The target is the cold shock-like protein CspA: MNGTVKWFNKKKGYGFIEPEDGGKDVFVHITAVEKSGLGILNEGQKITFSTETKDGKTSACDLKPI

The starting antibody Fv, with VH and VL each numbered sequentially, is: VH: QVQLQESGPGLVKPSETLSLTCTVSGGSVTGFDVSWGWIRQPPGKGLEWIGSINSARRAFYNPSLKSRVTISVDTSKNQFSLKMNSMTAADTAVYYCAREDFDPYQYRSGTDTGRLLYWGQGTLVTVSS VL: QSALTQPPSVSGAPGQRVAISCTGSSANIRSGNYVHWYQQLPRTAPKLLIYGNNKRASGVPDRFSGSQSGTSASLVITGLQPEDEADYFCQSDSDNEEYDVFGTGTKVTVL

Modelled complex:
Amino acid sequence: MNGTVKWFNKKKGYGFIEPEDGGKDVFVHITAVEKSGLGILNEGQKITFSTETKDGKTSACDLKPI
Amino acid sequence: QVQLQESGPGLVKPSETLSLTCTVSGGSVTGFDVSWGWIRQPPGKGLEWIGSINSARRAFYNPSLKSRVTISVDTSKNQFSLKMNSMTAADTAVYYCAREDFDPYQYRSGTDTGRLLYWGQGTLVTVSS
Amino acid sequence: QSALTQPPSVSGAPGQRVAISCTGSSANIRSGNYVHWYQQLPRTAPKLLIYGNNKRASGVPDRFSGSQSGTSASLVITGLQPEDEADYFCQSDSDNEEYDVFGTGTKVTVL
Repeated sequence: MNGTVKWFNKKKGYGFIEPEDGGKDVFVHITAVEKSGLGILNEGQKITFSTETKDGKTSACDLKPI
Repeated sequence: QVQLQESGPGLVKPSETLSLTCTVSGGSVTGFDVSWGWIRQPPGKGLEWIGSINSARRAFYNPSLKSRVTISVDTSKNQFSLKMNSMTAADTAVYYCAREDFDPYQYRSGTDTGRLLYWGQGTLVTVSS
Repeated sequence: QSALTQPPSVSGAPGQRVAISCTGSSANIRSGNYVHWYQQLPRTAPKLLIYGNNKRASGVPDRFSGSQSGTSASLVITGLQPEDEADYFCQSDSDNEEYDVFGTGTKVTVL
């Protein structure tokens, strides 16, 4: 999926990605950012990502800059 | 029903290091949607944020204090801690530990509603010869 | 200094309305940044009152409300009660989102 980082608060360790297709904003946690080899995300950054669902809670994973 | 309790010395000599511990009960220090913070309040004055540590164990500090502050987590004891070097009389304050909470799935808008929901009782630290 | 500016004190009689302003000295309060409010009763820890500009924490009476517009936020207490006599602090993120900023604090006095 393609999207744009809506906001990411590095102090708190989370943020949201706005999908290009206009769907619901997707939660992203700092651990997924680090597992993708990125240090942080910045507001307005273009990114590709997948989603994973655990216990009914969907979050972003496999993040790659565009 | 998360509860936080500060512990440590009430009296510190000038130039020495303050060490405080916050014990977490009714919840885990390792939650991924929380951050752990320290805030202080000099007697009769306002609140000053000292710093926090997120679930990836990255610490962030008040720029005015950054050179002498360290915040860390001990998962085996379910605690997080504050060290502050080179204490002076100006550091006399009540010190609070707190947990910042955020539930990304309760609200639709993808908005930042992270807030300091749980606070310890506070512990007075006096810096005096 | 990155403190949020609040009036040092406000007062009102029981049953009246008081408002507390919280003004950023830079872009601390704006679209995309959220303001939280804490009540501190004498000799107690702060307690979360309002979060996300306008959401009441659990157990907070409806007479407390919050709002944000431009570079300013406001806490309003209607139907003022004697137990509302306390210090009130606003809080938001810094512009670079690397530290938290508290307001200077407002003492509410019930006459």

All structures and binding changes here are computed predictions, not laboratory measurements.

## Mutant 1

VH A56R, VH G110K and VL D100Q together are predicted to weaken binding greatly. In the parent, VH Ala56 rests against CspA Ile30, the VH Gly110 backbone hydrogen-bonds to CspA Trp7, and VL Asp100 forms a salt bridge with CspA Lys11. The mutant cannot be placed reliably, but its added positive charge plausibly suits this lysine-rich surface poorly. The starting design remains the parent.

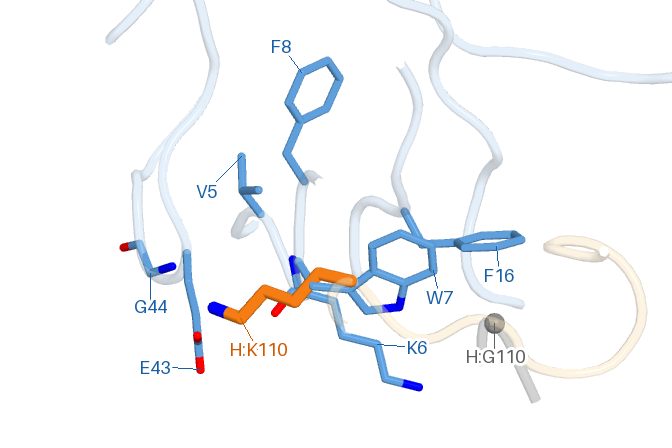
VH G110K, overlaid on the parent's pose near CspA Lys6, Trp7 and Phe16, with the old side chain gray, the new one orange and target residues blue. In every panel, a dashed line is a polar contact in that particular model; the text follows the consensus of the predictions, so the two can differ.

## Mutant 2

With VH F32R, D33E and Q106D, computed binding goes up, and this becomes the parent. VH Arg32 keeps the phenylalanine's packing and backbone hydrogen bond with CspA His29 but leaves CspA Phe27. VH Glu33 only grazes the target, and VH Asp106 makes no lasting contact. Elsewhere, VH Asp112 gains a hydrogen bond to CspA Asn9. These contacts do not reveal which mutation helps.

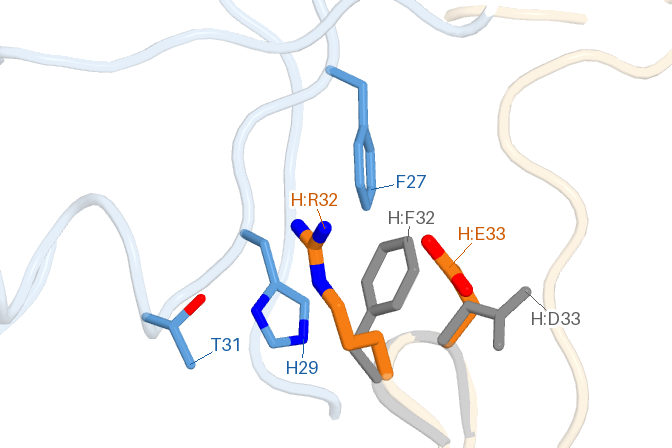
VH F32R and D33E beside CspA Phe27, His29 and Thr31.

## Mutant 3

The pair VH S55N and A56E is predicted to be strongly deleterious. The parent's VH Ser55 hydrogen-bonds to CspA His29, while VH Ala56 meets CspA Ile30. No dependable complex emerges for the mutant. Larger side chains may crowd this spot, since position 56 fares badly with either arginine or glutamate, though neither is tested alone.

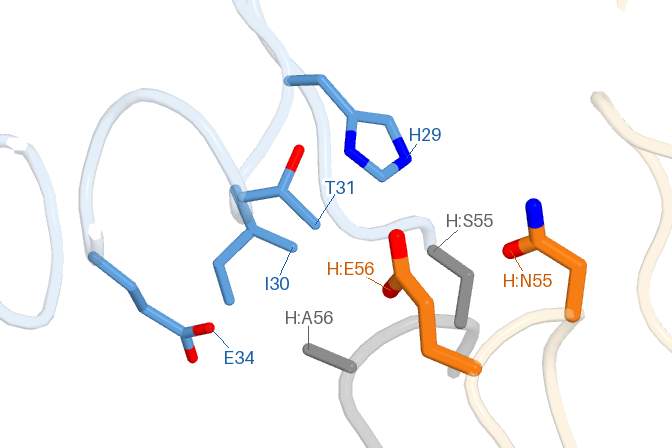
VH S55N and A56E near CspA His29, Ile30 and Glu34.

## Mutant 4

VH R32Y with R58H lowers computed binding. VH Tyr32 preserves the contacts with CspA His29. VH His58, however, replaces a salt bridge to CspA Glu34 with a hydrogen bond and no longer reaches the CspA Gly39 backbone. Histidine is shorter than arginine and mostly uncharged, making it the likelier cause.

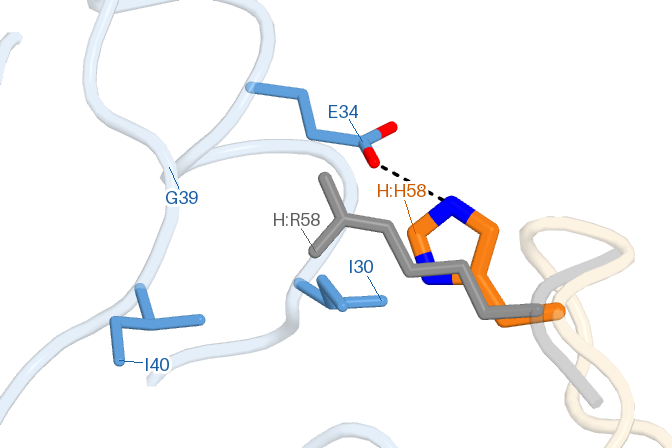
VH R58H with CspA Ile30, Glu34 and Gly39.

## Mutant 5

VH G114S plus VL E97N is predicted to strengthen binding, and both are carried forward. Glycine offers CspA Lys12 only a backbone hydrogen bond, whereas VH Ser114 both packs against and hydrogen-bonds to it, with its backbone now engaging CspA Tyr14. VH Asp112 and Thr113 also gain hydrogen bonds to that tyrosine. VL Asn97 settles against CspA Asn9, which the glutamate only brushes. This richer polar network may outweigh the lost salt bridge between VH Glu100 and CspA Lys12.

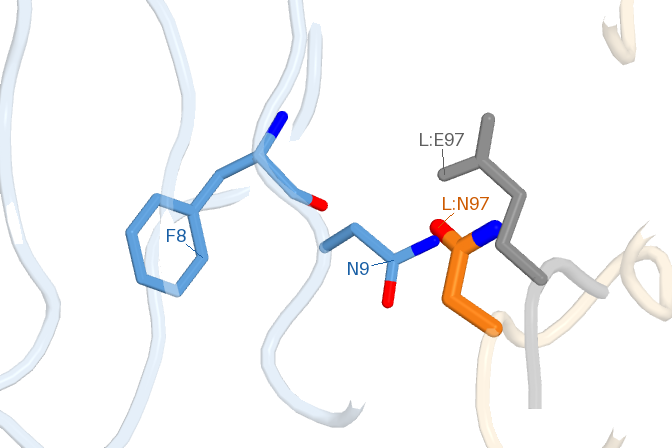
VL E97N next to CspA Phe8 and Asn9.

## Mutant 6

The combination of VH F60Y, Y107R and R108E is predicted to be about neutral, so the parent stays. VH Tyr60 lies against CspA Lys10 and Lys11 as phenylalanine does, suggesting that either ring can support the lysines' hydrocarbon stems. VH positions 107 and 108 have no persistent contact before or after.

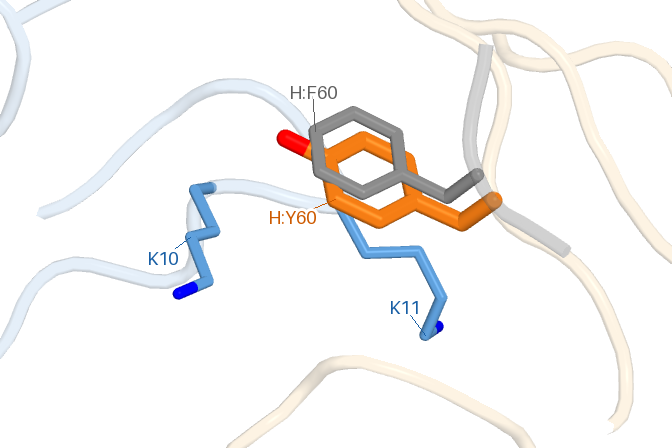
VH F60Y beside CspA Lys10 and Lys11.

## Mutant 7

After VH R32K, F60R and T111L, computed binding goes down sharply. VH Lys32 retains the contacts with CspA His29, and VH position 111 remains peripheral. VH Arg60 still touches CspA Lys11 but loses Lys10, and the VH Thr113 backbone loses its bond to CspA Tyr14. Replacing a ring with a positive charge beside lysines is a plausible, though unisolated, cause.

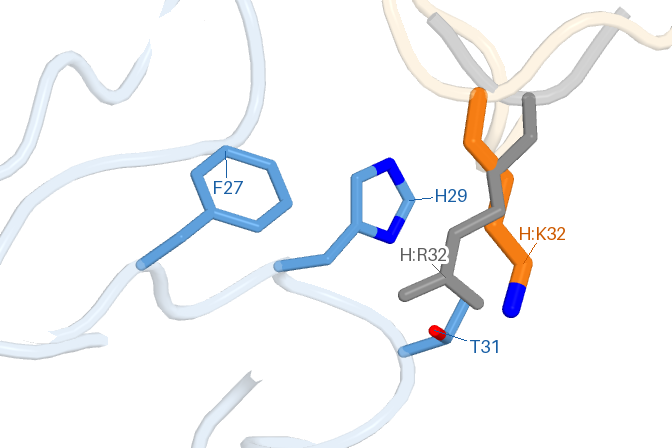
VH R32K near CspA Phe27, His29 and Thr31.

## Mutant 8

VH R58D and S114E are predicted to weaken binding substantially. VH Asp58 puts a negative charge near CspA Glu34, turning a salt bridge into likely repulsion, and gives up CspA Ile30 and Gly39. VH Glu114 still engages CspA Lys12 and Tyr14, so the charge reversal at 58 is the more obvious suspect.

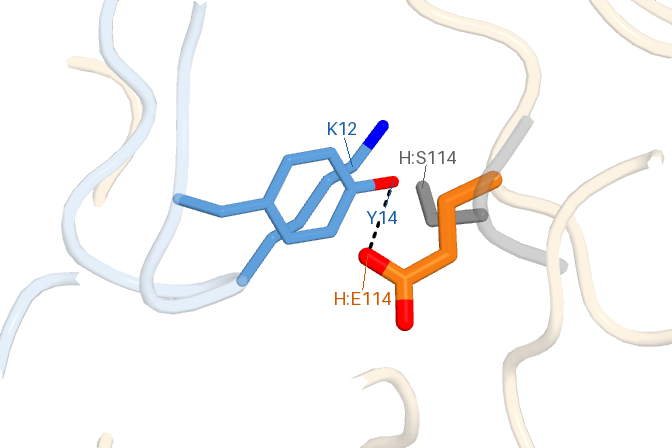
VH S114E with CspA Lys12 and Tyr14.

## Mutant 9

Combining VH S52D, VH S55A and VL D93Y causes a large drop in computed binding. In the parent, VH Ser52 skims CspA Lys11, VH Ser55 hydrogen-bonds to CspA His29, and VL Asp93 hydrogen-bonds to CspA Asn9 while pairing with Lys11. The mutant's placement is uncertain, but alanine lacks the hydroxyl and tyrosine the charge used there, which may explain the loss.

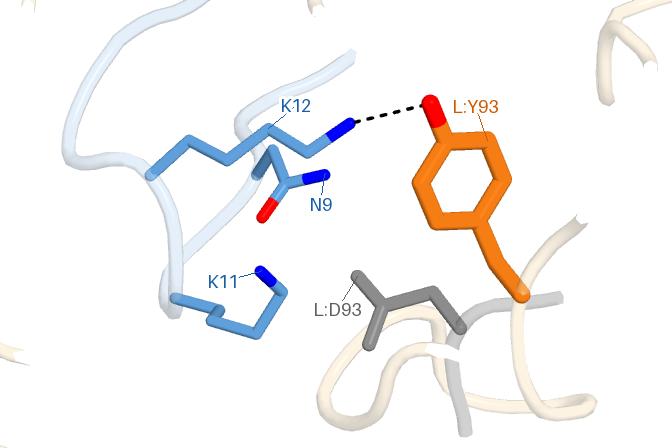
VL D93Y near CspA Asn9, Lys11 and Lys12.

## Mutant 10

VH T111I with D112F is predicted to be highly deleterious. VH Thr111 makes only glancing contact, but VH Asp112 packs against CspA Trp7, forms a salt bridge with Lys12 and hydrogen-bonds to Tyr14. Phenylalanine cannot supply those polar interactions. That probably matters most, although there is no trustworthy mutant complex to inspect.

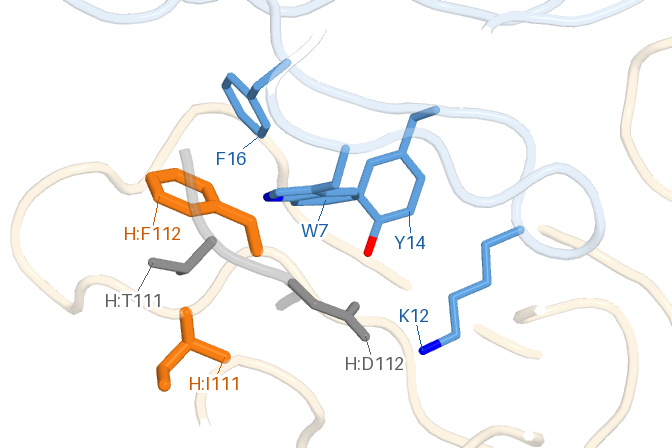
VH T111I and D112F among CspA Trp7, Lys12, Tyr14 and Phe16.

## Mutant 11

VH R58K and F102M raise computed binding, giving a new parent. VH Lys58 keeps the salt bridge to CspA Glu34 without touching Ile30 or Gly39, suggesting that charge is what counts here. Flexible VH Met102 maintains packing against CspA Tyr14 and Phe27 and adds Phe16, perhaps fitting this aromatic patch better than a rigid ring. Salt bridges also form from VH Glu33 to CspA Lys57 and from VH Glu100 to CspA Lys12. Neither mutation can be credited alone.

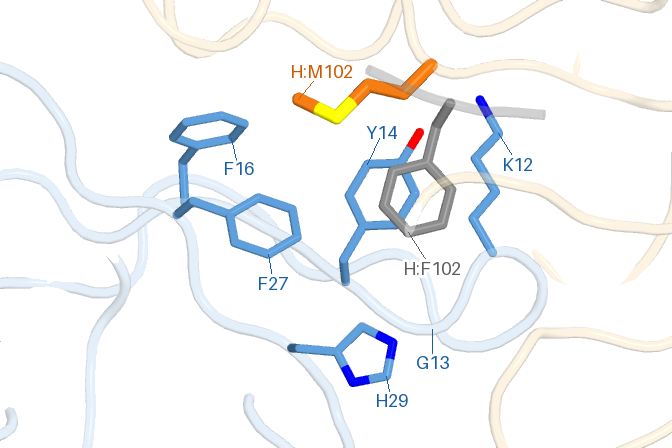
VH F102M beside CspA Tyr14, Phe16 and Phe27.

## Mutant 12

Together, VH R108E and VL D95S are predicted to weaken binding. VH Glu108 forms a salt bridge with CspA Lys24, which the arginine hardly reaches, and VL position 95 has no stable contact either way. Meanwhile, VH Met102 loses CspA Phe16, and the VH Ser109 backbone loses its hydrogen bond to CspA Lys6. The new charge pair may come at the expense of the surrounding loop's fit.

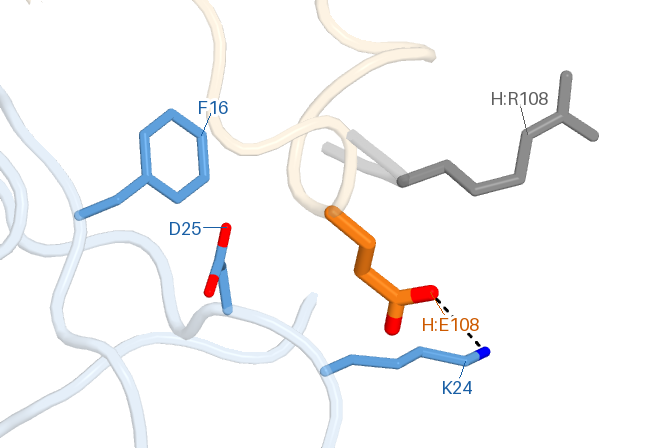
VH R108E with CspA Phe16, Lys24 and Asp25.

## Mutant 13

When VH R108E is paired with VH S109T, computed binding falls steeply. This time VH Glu108 finds no lasting partner. VH Thr109 lacks serine's backbone hydrogen bond to CspA Lys6 and merely brushes CspA Phe16 and Asp25, while VH Met102 again loses Phe16. The branched threonine may reshape this loop, CDR-H3.

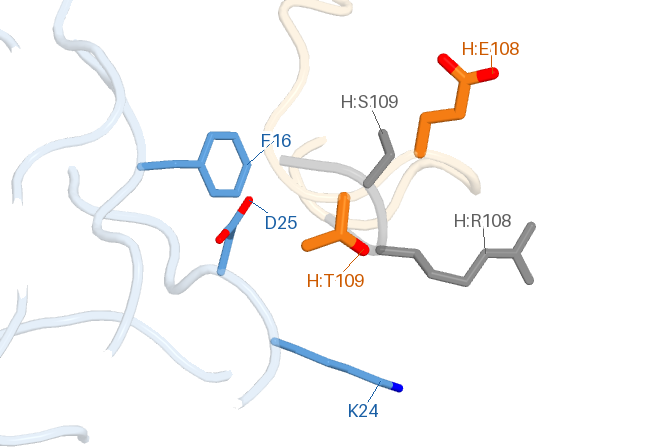
VH R108E and S109T near CspA Phe16, Lys24 and Asp25.

## Mutant 14

VH S35R plus S109D is predicted to weaken binding severely. VH Asp109 preserves the backbone bond to CspA Lys6. VH Arg35, however, presses a positive charge against CspA Lys11 and Lys12, which serine scarcely contacts, and VH Glu100 loses its salt bridge to Lys12. Repulsion is a likely explanation.

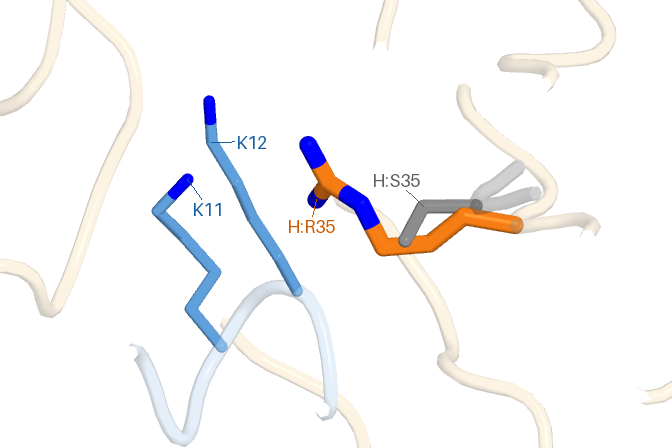
VH S35R beside CspA Lys11 and Lys12.

## Mutant 15

With VH Y107V and VL D100N, computed binding goes far down. In this parent, unlike that of mutant 6, VH Tyr107 lies against CspA Phe27 and Lys57, and the smaller valine loses that packing. VL Asn100 reduces a salt bridge with CspA Lys11 to a hydrogen bond. The pairing of VH Lys58 with CspA Glu34 also disappears, and either mutation could contribute.

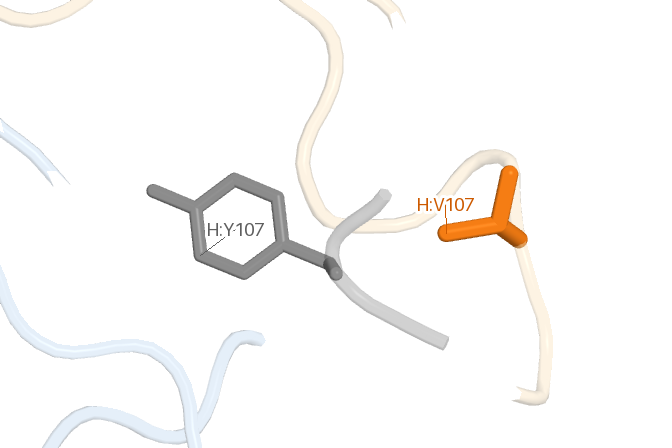
VH Y107V, with the parent overlaid on the mutant's pose and no target residue near enough to draw.

## The final design

Mutant 11 is the best design, with far stronger predicted binding than the start and a confidently modelled interface. It carries VH F32R, D33E, R58K, F102M, Q106D and G114S, plus VL E97N.

Its sequence is: VH: QVQLQESGPGLVKPSETLSLTCTVSGGSVTGREVSWGWIRQPPGKGLEWIGSINSARKAFYNPSLKSRVTISVDTSKNQFSLKMNSMTAADTAVYYCAREDMDPYDYRSGTDTSRLLYWGQGTLVTVSS VL: QSALTQPPSVSGAPGQRVAISCTGSSANIRSGNYVHWYQQLPRTAPKLLIYGNNKRASGVPDRFSGSQSGTSASLVITGLQPEDEADYFCQSDSDNNEYDVFGTGTKVTVL

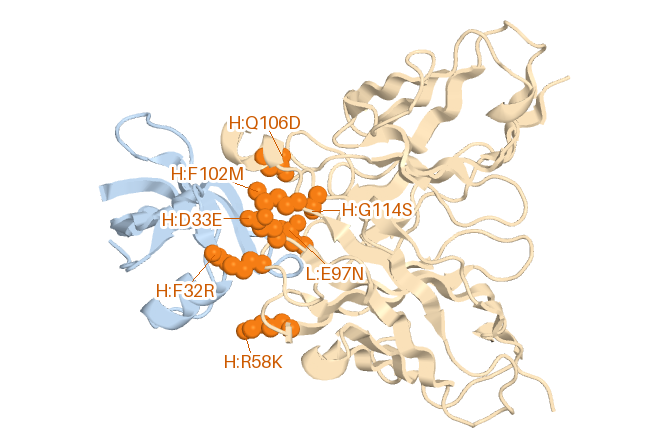
The final complex, with CspA pale blue, the Fv pale orange and side chains that differ from the start as orange spheres.

## What CspA wants from a binder

The predictions favor acidic partners for CspA Lys10, Lys11 and Lys12, supplied by VH Glu100, VH Asp112, VL Glu98 and VL Asp100, with aromatic support at VH 49 and 60. Compact polar residues complete this region: VH Asn54 and Ser114 by the lysines, and VL Asp93 and Asn97 by CspA Asn9.

The target's aromatic face is best served by hydrophobic packing from VH Met102 and Tyr107, with VH Ser109 and Gly110 offering backbone bonds to CspA Lys6 and Trp7. Around CspA His29, the favored design has Arg32 and small residues at 55 and 56 in VH. It also pairs a positive side chain at VH 58 with CspA Glu34, and VH Glu33 with CspA Lys57.

Because the mutations come in groups, individual preferences remain inferences. The predictions disfavor new positive charge near the lysine cluster, removal of the acids facing it, loss of positive charge at VH 58, and extra bulk at VH 55, 56, 109 or 110.